Designing a nanobody against Enhancer of rudimentary homolog

Target, Enhancer of rudimentary homolog: MSHTILLVQPTKRPEGRTYADYESVNECMEGVCKMYEEHLKRMNPNSPSITYDISQLFDFVDDLADLSCLVYRADTQTYQPYNKDWIKEKIYVLLRRQAQQAGK

Starting nanobody, numbered sequentially along the chain: QVQLQESGGGLVQAGGSLRLSCAASGQTFSIYKMGWFRQAPGKEREFVALISISDGSTYYADSVQGRFTISRDNAETTVYLQMNSLKPEDTAVYYCAAFLKRRSSSSGGPFYWGQGTQVTVSS

Predicted starting complex, target first:
């Protein structure tokens, strides 16, 4: 729906800068969650499952030196930039919705 | 492994034009997209324009669409930003960016910034 480019700088060092392309904002937000989940798997390789609360995820995001995304707007044929705070807000909405759906 | 050198910045009156260049060197064969970002003092770095190297598709921020044009030299890994109808709000350091595609990844890879070139638009 809205092509989204995630831009990540994990530390102040430029060598670790990465990007990722997604087909939607929601897929991009799931990608950020997956990035943290992969971090947790590396730190806990013997765990059979990954669990975390949203505050742990947001601490991880806050520790990134930079995080932003570009969201394609088909109506104007432009990309709109969004910052770390916006990304955290969209992740919150996504995870809350997923928790409500799982409760059914 | 990729170095980017911006040039063409300077001081220009409002309504004027300026053309920025960005030459990429090093291991440039993996470059997938190139683009321009800008940062004014006290503000976050902002997207300006992007070009896909493979098919030439171009994309712009809403604030510059219709005024700025990104293009590339077919023979070299050099991109240009033609900036017309400049406004004081366009005053910023302009950074070139290069996005490289990893062989094993379908959705991402490393990216690089240049050192930046100053554009100042006076009223």
């Amino acid at each position: 729906m809205s092509h989204t480019i995630l831009l990540v700088q994990p530390t102040k060092r430029p060598e670790g800068r990465t990007y990722a392309d997604y087909e939607s904002v929601n897929e991009c937000m799931e990608g950020v969650c997956k990035m943290y989940e992969e971090h947790l798997k590396r730190m806990n390789p013997n765990s059979p499952s990954i669990t975390y609360d949203i505050s742990q995820l947001f601490d991880f995001v806050d520790d990134l030196a930079d995080l932003s995304c570009l969201v394609y707007r088909a109506d104007t044929q432009t990309y709109q930039p969004y910052n770390k705070d916006w990304i955290k807000e969209k992740i919150y909405v996504l995870l809350r919705r997923q928790a409500q759906q799982a409760g059914k | 492994q990729v170095q980017l050198q911006e040039s063409g910045g300077g001081l220009v009156q409002a309504g004027g034009s300026l053309r920025l260049s960005c030459a990429a060197s090093g291991q440039t064969f993996s470059i997938y997209k190139m683009g321009w970002f800008r940062q004014a003092p006290g503000k976050e770095r902002e997207f300006v324009a992007l070009i896909s190297i493979s098919d030439g598709s171009t994309y712009y921020a809403d604030s510059v669409q219709g005024r700025f044009t990104i293009s590339r030299d077919n023979a070299e890994t050099t991109v240009y930003l033609q900036m017309n109808s400049l406004k004081p709000e366009d005053t910023a350091v302009y950074y070139c960016a290069a996005f490289l595609k990893r062989r094993s990844s379908s959705s991402g890879g490393p990216f690089y910034w240049g050192q930046g070139t100053q554009v100042t638009v006076s009223s």

Every structure and binding effect described here was computed, not measured.

1. The first mutant combined p.Phe99Met and p.Gly109Tyr in the binder's CDR3. Phe99 had rested against target Leu7 and Tyr19, while Gly109 had shared a backbone hydrogen bond with that tyrosine. The pair ranked far below the starting design, which remained the running best. No reliable binding pose emerged. Losing the ring at 99 or adding bulk at 109 could each have been responsible.

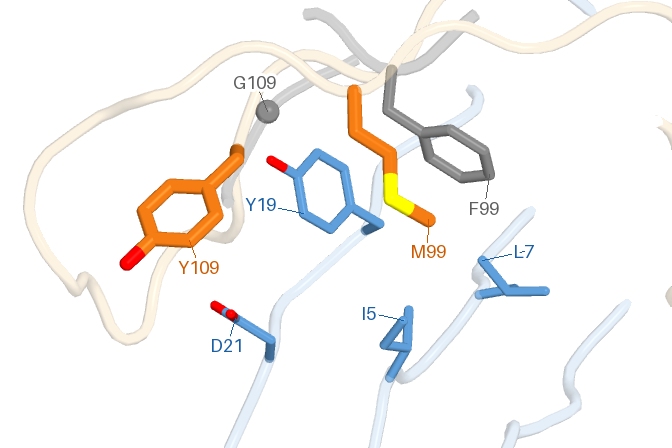
The changes p.Phe99Met and p.Gly109Tyr, with old side chains in gray, new ones in orange, and target Ile5, Leu7, Tyr19 and Asp21 in blue. The close-ups each come from a single predicted structure, whose polar contacts are dashed; the text follows the consensus of the predictions, so the two can differ.

2. The change p.Gly108Tyr replaced a CDR3 glycine that had only grazed target Tyr19 and Ala20. This mutant outperformed the starting design in silico and became the running best. Tyr108 lay against target Ala20, and binder Tyr32 in CDR1 gained packing with target Tyr19 and a hydrogen bond to Asp21. The ring probably covered unused surface and may have helped the neighboring loop settle.

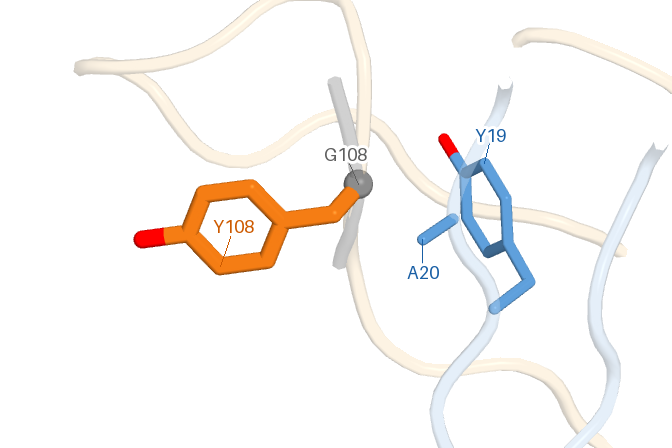
Binder p.Gly108Tyr beside target Tyr19 and Ala20.

3. With Tyr108 carried forward, p.Leu50Trp in CDR2 was paired with p.Pro110Trp in CDR3. Leu50 had contacted target Tyr79, and Pro110 had brushed target Arg17, Thr18 and Tyr19. Predicted affinity was far lower, and the pair was dropped. The complex could not be modelled with confidence, perhaps because one or both tryptophans were too large for the space.

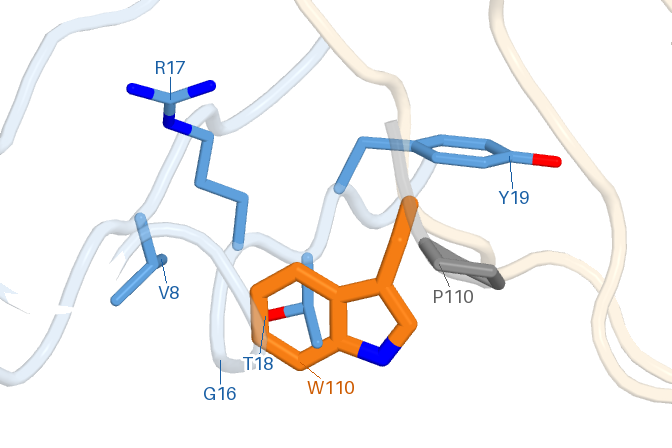
Binder p.Pro110Trp overlaid on the earlier pose, near target Arg17, Thr18 and Tyr19.

4. Next came p.Pro110Glu and p.Phe111Asp. Unlike the lightly engaged proline, CDR3's Phe111 had nestled among target Leu7, Arg17, Thr18 and Tyr19, with a main-chain hydrogen bond to Arg17. The mutant badly underperformed the running best in silico and gave no dependable pose. Trading a well-packed ring for a carboxylate, which is costly to remove from water, was a plausible cause, though the changes were not separated.

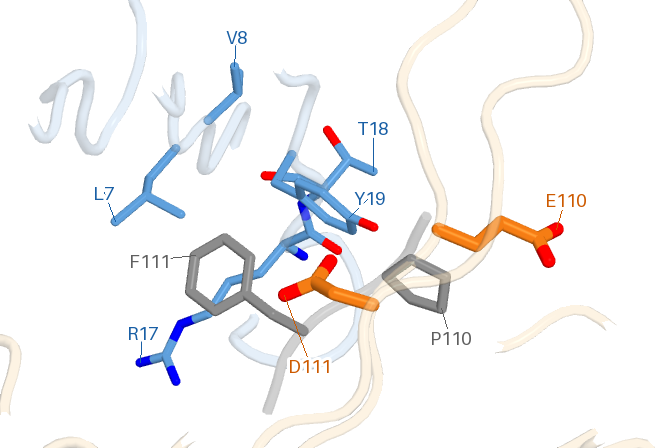
Binder p.Pro110Glu and p.Phe111Asp with target Leu7, Arg17, Thr18 and Tyr19.

5. The changes p.Phe99Tyr and p.Phe111Pro altered two CDR3 rings that had both touched target Leu7 and Tyr19. This mutant was predicted to bind much more weakly, and its placement was uncertain. Proline lacks both an aromatic ring and a backbone NH, so it may have disrupted packing and pairing with target Arg17. The added hydroxyl at 99 could also have contributed.

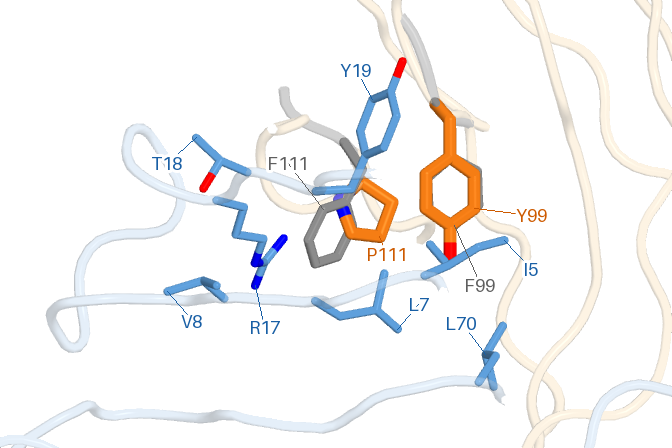
Binder p.Phe99Tyr and p.Phe111Pro superimposed on the earlier pose, with target Leu7, Arg17 and Tyr19.

6. In CDR3, p.Gly109Ser and p.Pro110Leu replaced the glycine bonded to the backbone of target Tyr19 and the proline that had skimmed target Arg17 through Tyr19. The mutant ranked far lower, with no convincing bound arrangement. Glycine permits unusual backbone angles and proline restricts them, so replacing both may have reshaped the loop.

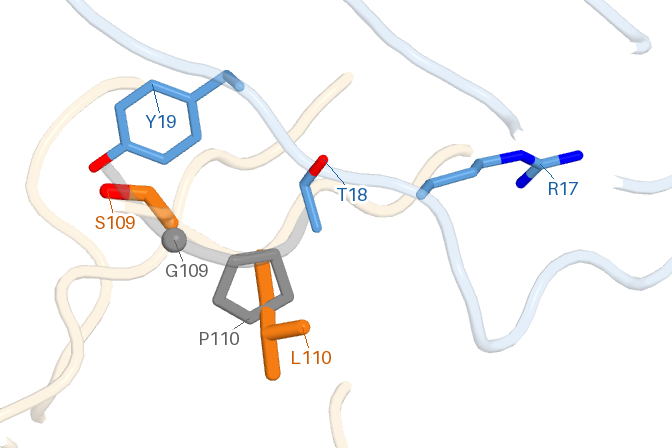
Binder p.Gly109Ser and p.Pro110Leu placed on the earlier pose, beside target Arg17, Thr18 and Tyr19.

7. On its own, p.Lys101Phe changed a CDR3 lysine that had made only glancing contact with target Tyr19. It was predicted to weaken binding greatly, and no trustworthy complex resulted. So slight a contact did not explain the loss, although the lysine may have mattered to the loop's shape or solvation.

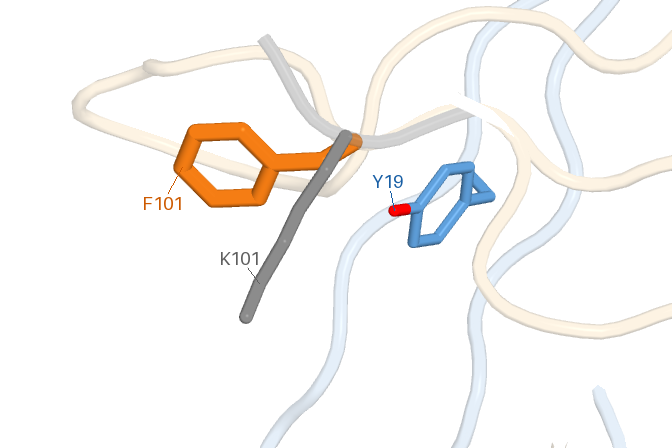
Binder p.Lys101Phe overlaid on the earlier pose, next to target Tyr19.

8. The change p.Phe99Pro removed the CDR3 ring that had leaned on target Leu7 and Tyr19. Predicted affinity fell far below that of the running best, and the pose was unresolved. Proline probably sacrificed hydrophobic contact while constraining the chain beside binder Leu100, whose backbone had hydrogen-bonded to target Tyr19.

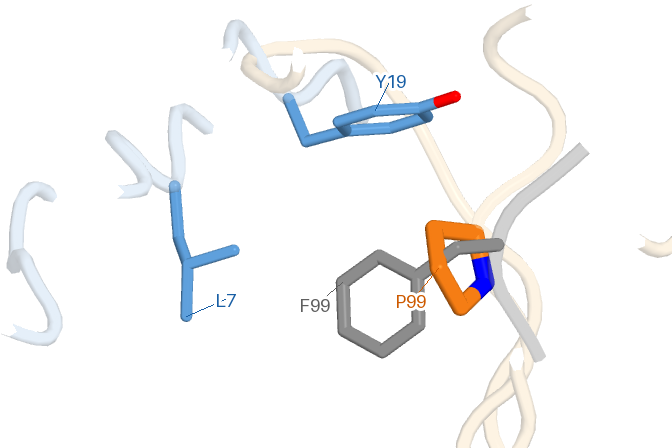
Binder p.Phe99Pro set onto the earlier pose, with target Leu7 and Tyr19.

9. This mutant joined p.Lys101Phe to p.Pro110Tyr. Both old CDR3 residues had lightly touched target Tyr19, the proline also reaching Arg17 and Thr18. It underperformed by a wide margin in silico and had no credible pose. Since Phe101 alone had already caused a large drop, little could be inferred about Tyr110.

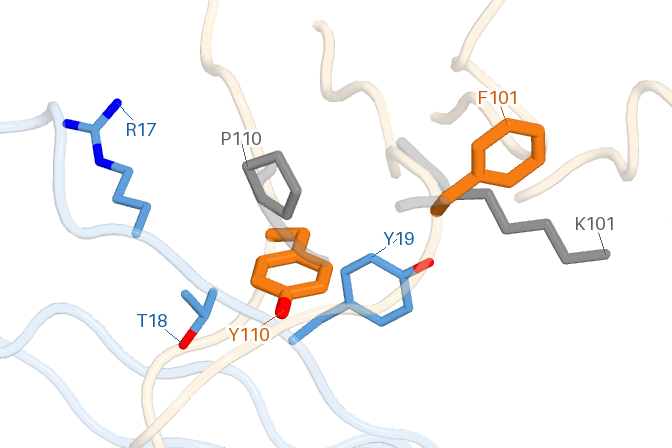
Binder p.Lys101Phe and p.Pro110Tyr on the earlier pose, near target Arg17, Thr18 and Tyr19.

10. With p.Gly109Ala, a methyl group was added to the CDR3 residue paired with the backbone of target Tyr19. Predicted affinity was essentially unchanged, and the running best kept glycine. Ala109 preserved the bond and packed against Tyr19, while binder Tyr108 gained a hydrogen bond to target Tyr22. However, binder Tyr32 lost its contacts with target Tyr19 and Asp21, and framework Tyr60 lost its backbone bond to target Tyr79. The gains and losses apparently cancelled.

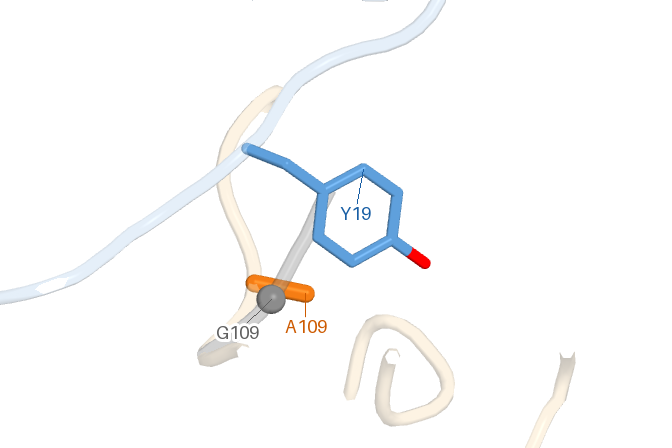
Binder p.Gly109Ala beside target Tyr19.

11. The change p.Phe111Glu put an acid where the CDR3 ring had contacted target Leu7 and Arg17 through Tyr19. The mutant ranked far lower and could not be placed reliably. The nearby target arginine evidently did not compensate, suggesting that this site valued packing over charge pairing.

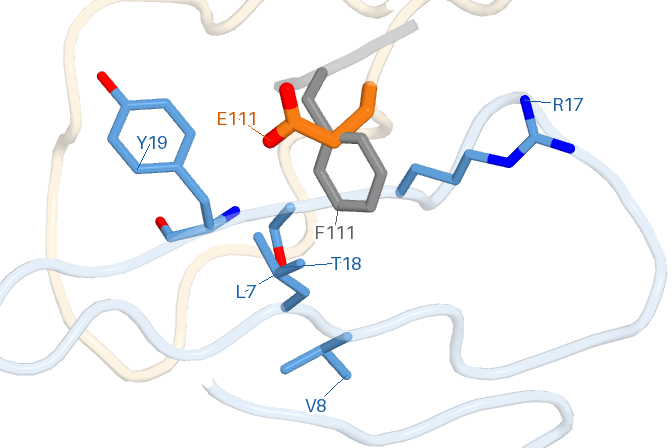
Binder p.Phe111Glu superimposed on the earlier pose, among target Leu7, Arg17, Thr18 and Tyr19.

12. With p.Phe111Arg, a positive charge replaced the same ring beside target Leu7 and Arg17 through Tyr19. Binding was predicted to be much weaker, with no well-defined complex. Because both charges fared poorly, loss of the aromatic surface seemed a better explanation than repulsion from target Arg17 alone.

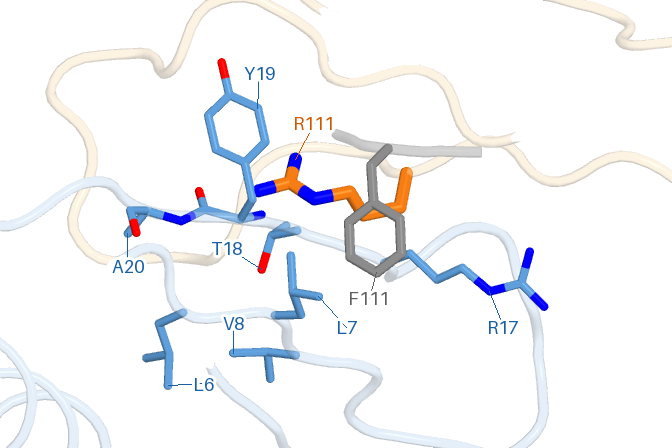
Binder p.Phe111Arg overlaid on the earlier pose, with target Leu7, Arg17, Thr18 and Tyr19.

13. The next mutant carried p.Tyr59Val in CDR2 and p.Gly109Trp in CDR3. Tyr59 had lain against target Tyr72 and Tyr79, and Gly109 along the backbone of target Tyr19. It ranked far below the running best, and its binding mode was uncertain. Valine may have fallen short of the target tyrosines, or tryptophan may have crowded the backbone pairing.

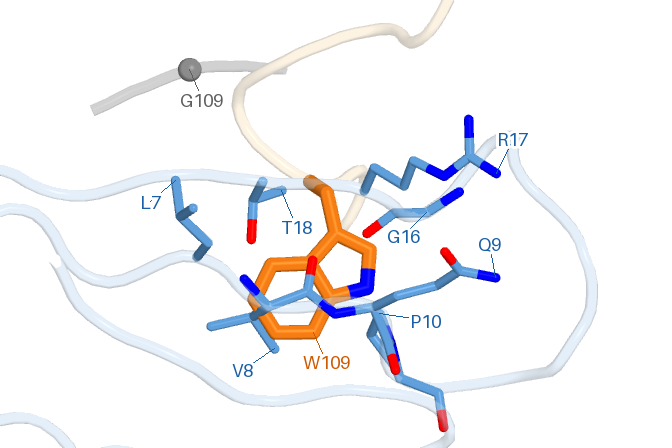
Binder p.Gly109Trp placed on the earlier pose, near target Leu7, Gln9, Arg17 and Thr18.

14. The changes p.Leu100Tyr and p.Ser107Arg altered CDR3 residues whose backbones had hydrogen-bonded to target Tyr19 and Asp21, respectively. The mutant was predicted to bind more tightly and became the running best. Both bonds persisted. Arg107 also packed against target Asp21, formed salt bridges with Asp21 and Glu23, and bonded to the backbone of target Met1. Binder Tyr32 gained packing with target Asp21, while framework Asp62 lost a hydrogen bond to target Thr78. Charge complementarity plausibly helped, but neither change was tested alone.

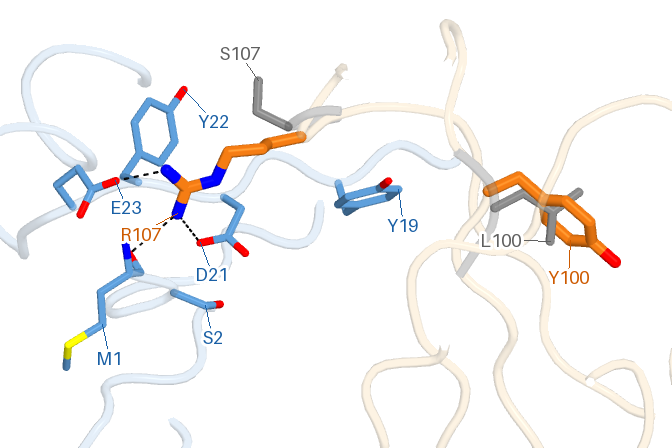
Binder p.Leu100Tyr and p.Ser107Arg with target Met1, Tyr19, Asp21 and Glu23.

15. On that background came p.Phe99Leu and p.Phe111Tyr. Both phenylalanines had touched target Leu7 and Tyr19, with Phe111 also engaging target Arg17 and Thr18. Predicted affinity was higher, making this the running best. Leu99 retained only the Tyr19 contact, whereas Tyr111 kept all of its predecessor's. In the framework, Glu44 gained a hydrogen bond to target Asn83, and Arg45 a salt bridge to target Asp66. Binder Arg107 lost its bond to target Met1 and its packing and main-chain pairing with Asp21, but made a different hydrogen bond to the Asp21 backbone. The two changes may together have let the nanobody seat itself differently while keeping a ring at 111.

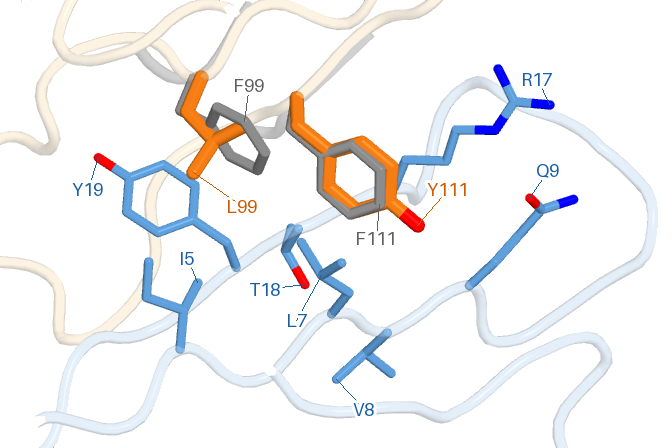
Binder p.Phe99Leu and p.Phe111Tyr among target Leu7, Arg17, Thr18 and Tyr19.

16. The changes p.Leu99Trp and p.Tyr100Met replaced two CDR3 neighbors of target Tyr19, which had met it through packing and a backbone hydrogen bond, respectively. The mutant strongly underperformed in silico and was set aside. Trp99 reached target Leu7 and Tyr19, and Met100 kept the bond, but binder Tyr32 lost its packing and hydrogen bond with target Asp21. The changes may have displaced CDR1, though the contacts only partly explained so large a drop.

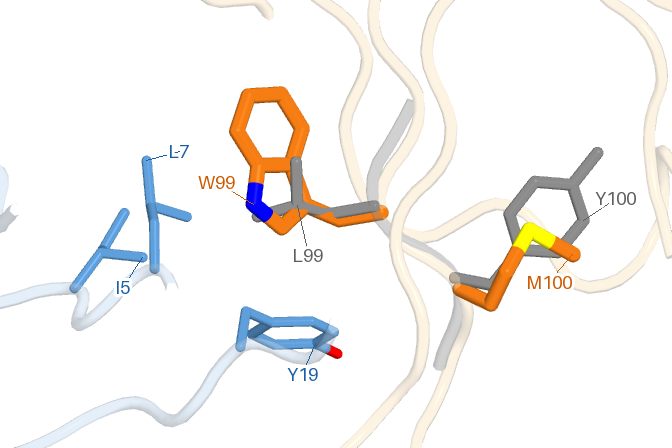
Binder p.Leu99Trp and p.Tyr100Met beside target Ile5, Leu7 and Tyr19.

17. The change p.Tyr111Asp replaced the CDR3 tyrosine that had sat against target Leu7, Arg17, Thr18 and Tyr19 and paired with the Arg17 backbone. It was predicted to weaken binding sharply and was not kept. No reliable pose remained. As with the other charged residues tried here, lost aromatic packing was the likely cause.

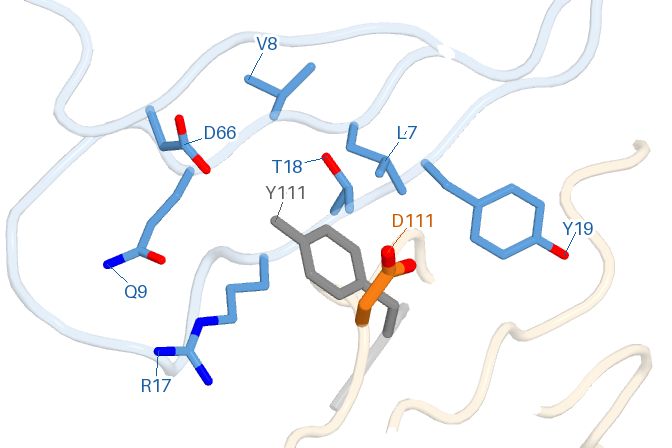
Binder p.Tyr111Asp overlaid on the earlier pose, with target Leu7, Arg17, Tyr19 and Asp66.

The best design overall was mutant 15, carrying p.Phe99Leu, p.Leu100Tyr, p.Ser107Arg, p.Gly108Tyr and p.Phe111Tyr. It ranked far higher than the starting nanobody, and its interface was modelled with confidence.

Final sequence: QVQLQESGGGLVQAGGSLRLSCAASGQTFSIYKMGWFRQAPGKEREFVALISISDGSTYYADSVQGRFTISRDNAETTVYLQMNSLKPEDTAVYYCAALYKRRSSSRYGPYYWGQGTQVTVSS

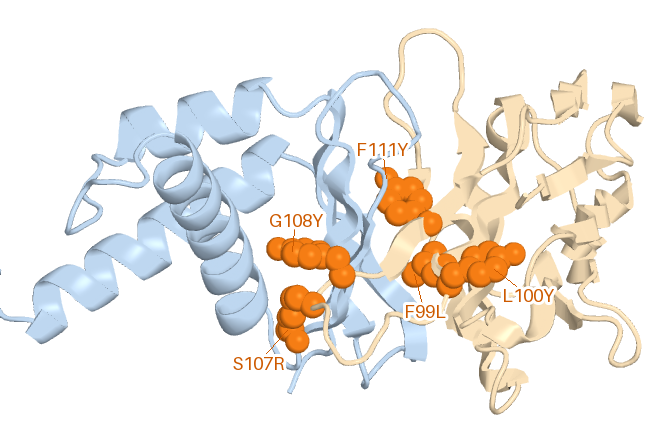
The whole final complex, with the target in pale blue, the binder in pale orange and side chains that differ from the start as orange spheres.

The predictions favored a binder whose CDR3 ran along target Arg17 through Tyr22, held by backbone hydrogen bonds from binder positions 100, 109 and 111. The clearest side-chain preferences were phenylalanine or tyrosine at 111, against target Leu7 and Tyr19, and tyrosine at 108, over target Ala20. Leucine or phenylalanine suited 99, and glycine or alanine suited 109. Arg107, near the target's acidic residues, was favored together with Tyr100, although in the final model it bonded to the backbone of target Asp21 and lay against Tyr22 without the earlier salt bridges.

Outside CDR3, the favored design used Tyr32 against target Tyr19 and Asp21, and spread Phe37, Phe47 and Tyr59 over target Leu7, Leu70, Tyr72, Tyr79 and Pro81. Framework Glu44 and Arg45 added polar links to target Asn83 and Asp66. The predictions argued against charge at binder position 111, proline at 99 and phenylalanine at 101. Bulky rings at 109, tryptophan at 50 or 99, valine at 59 and replacement of Pro110 also looked unfavorable, though that evidence came only from paired changes.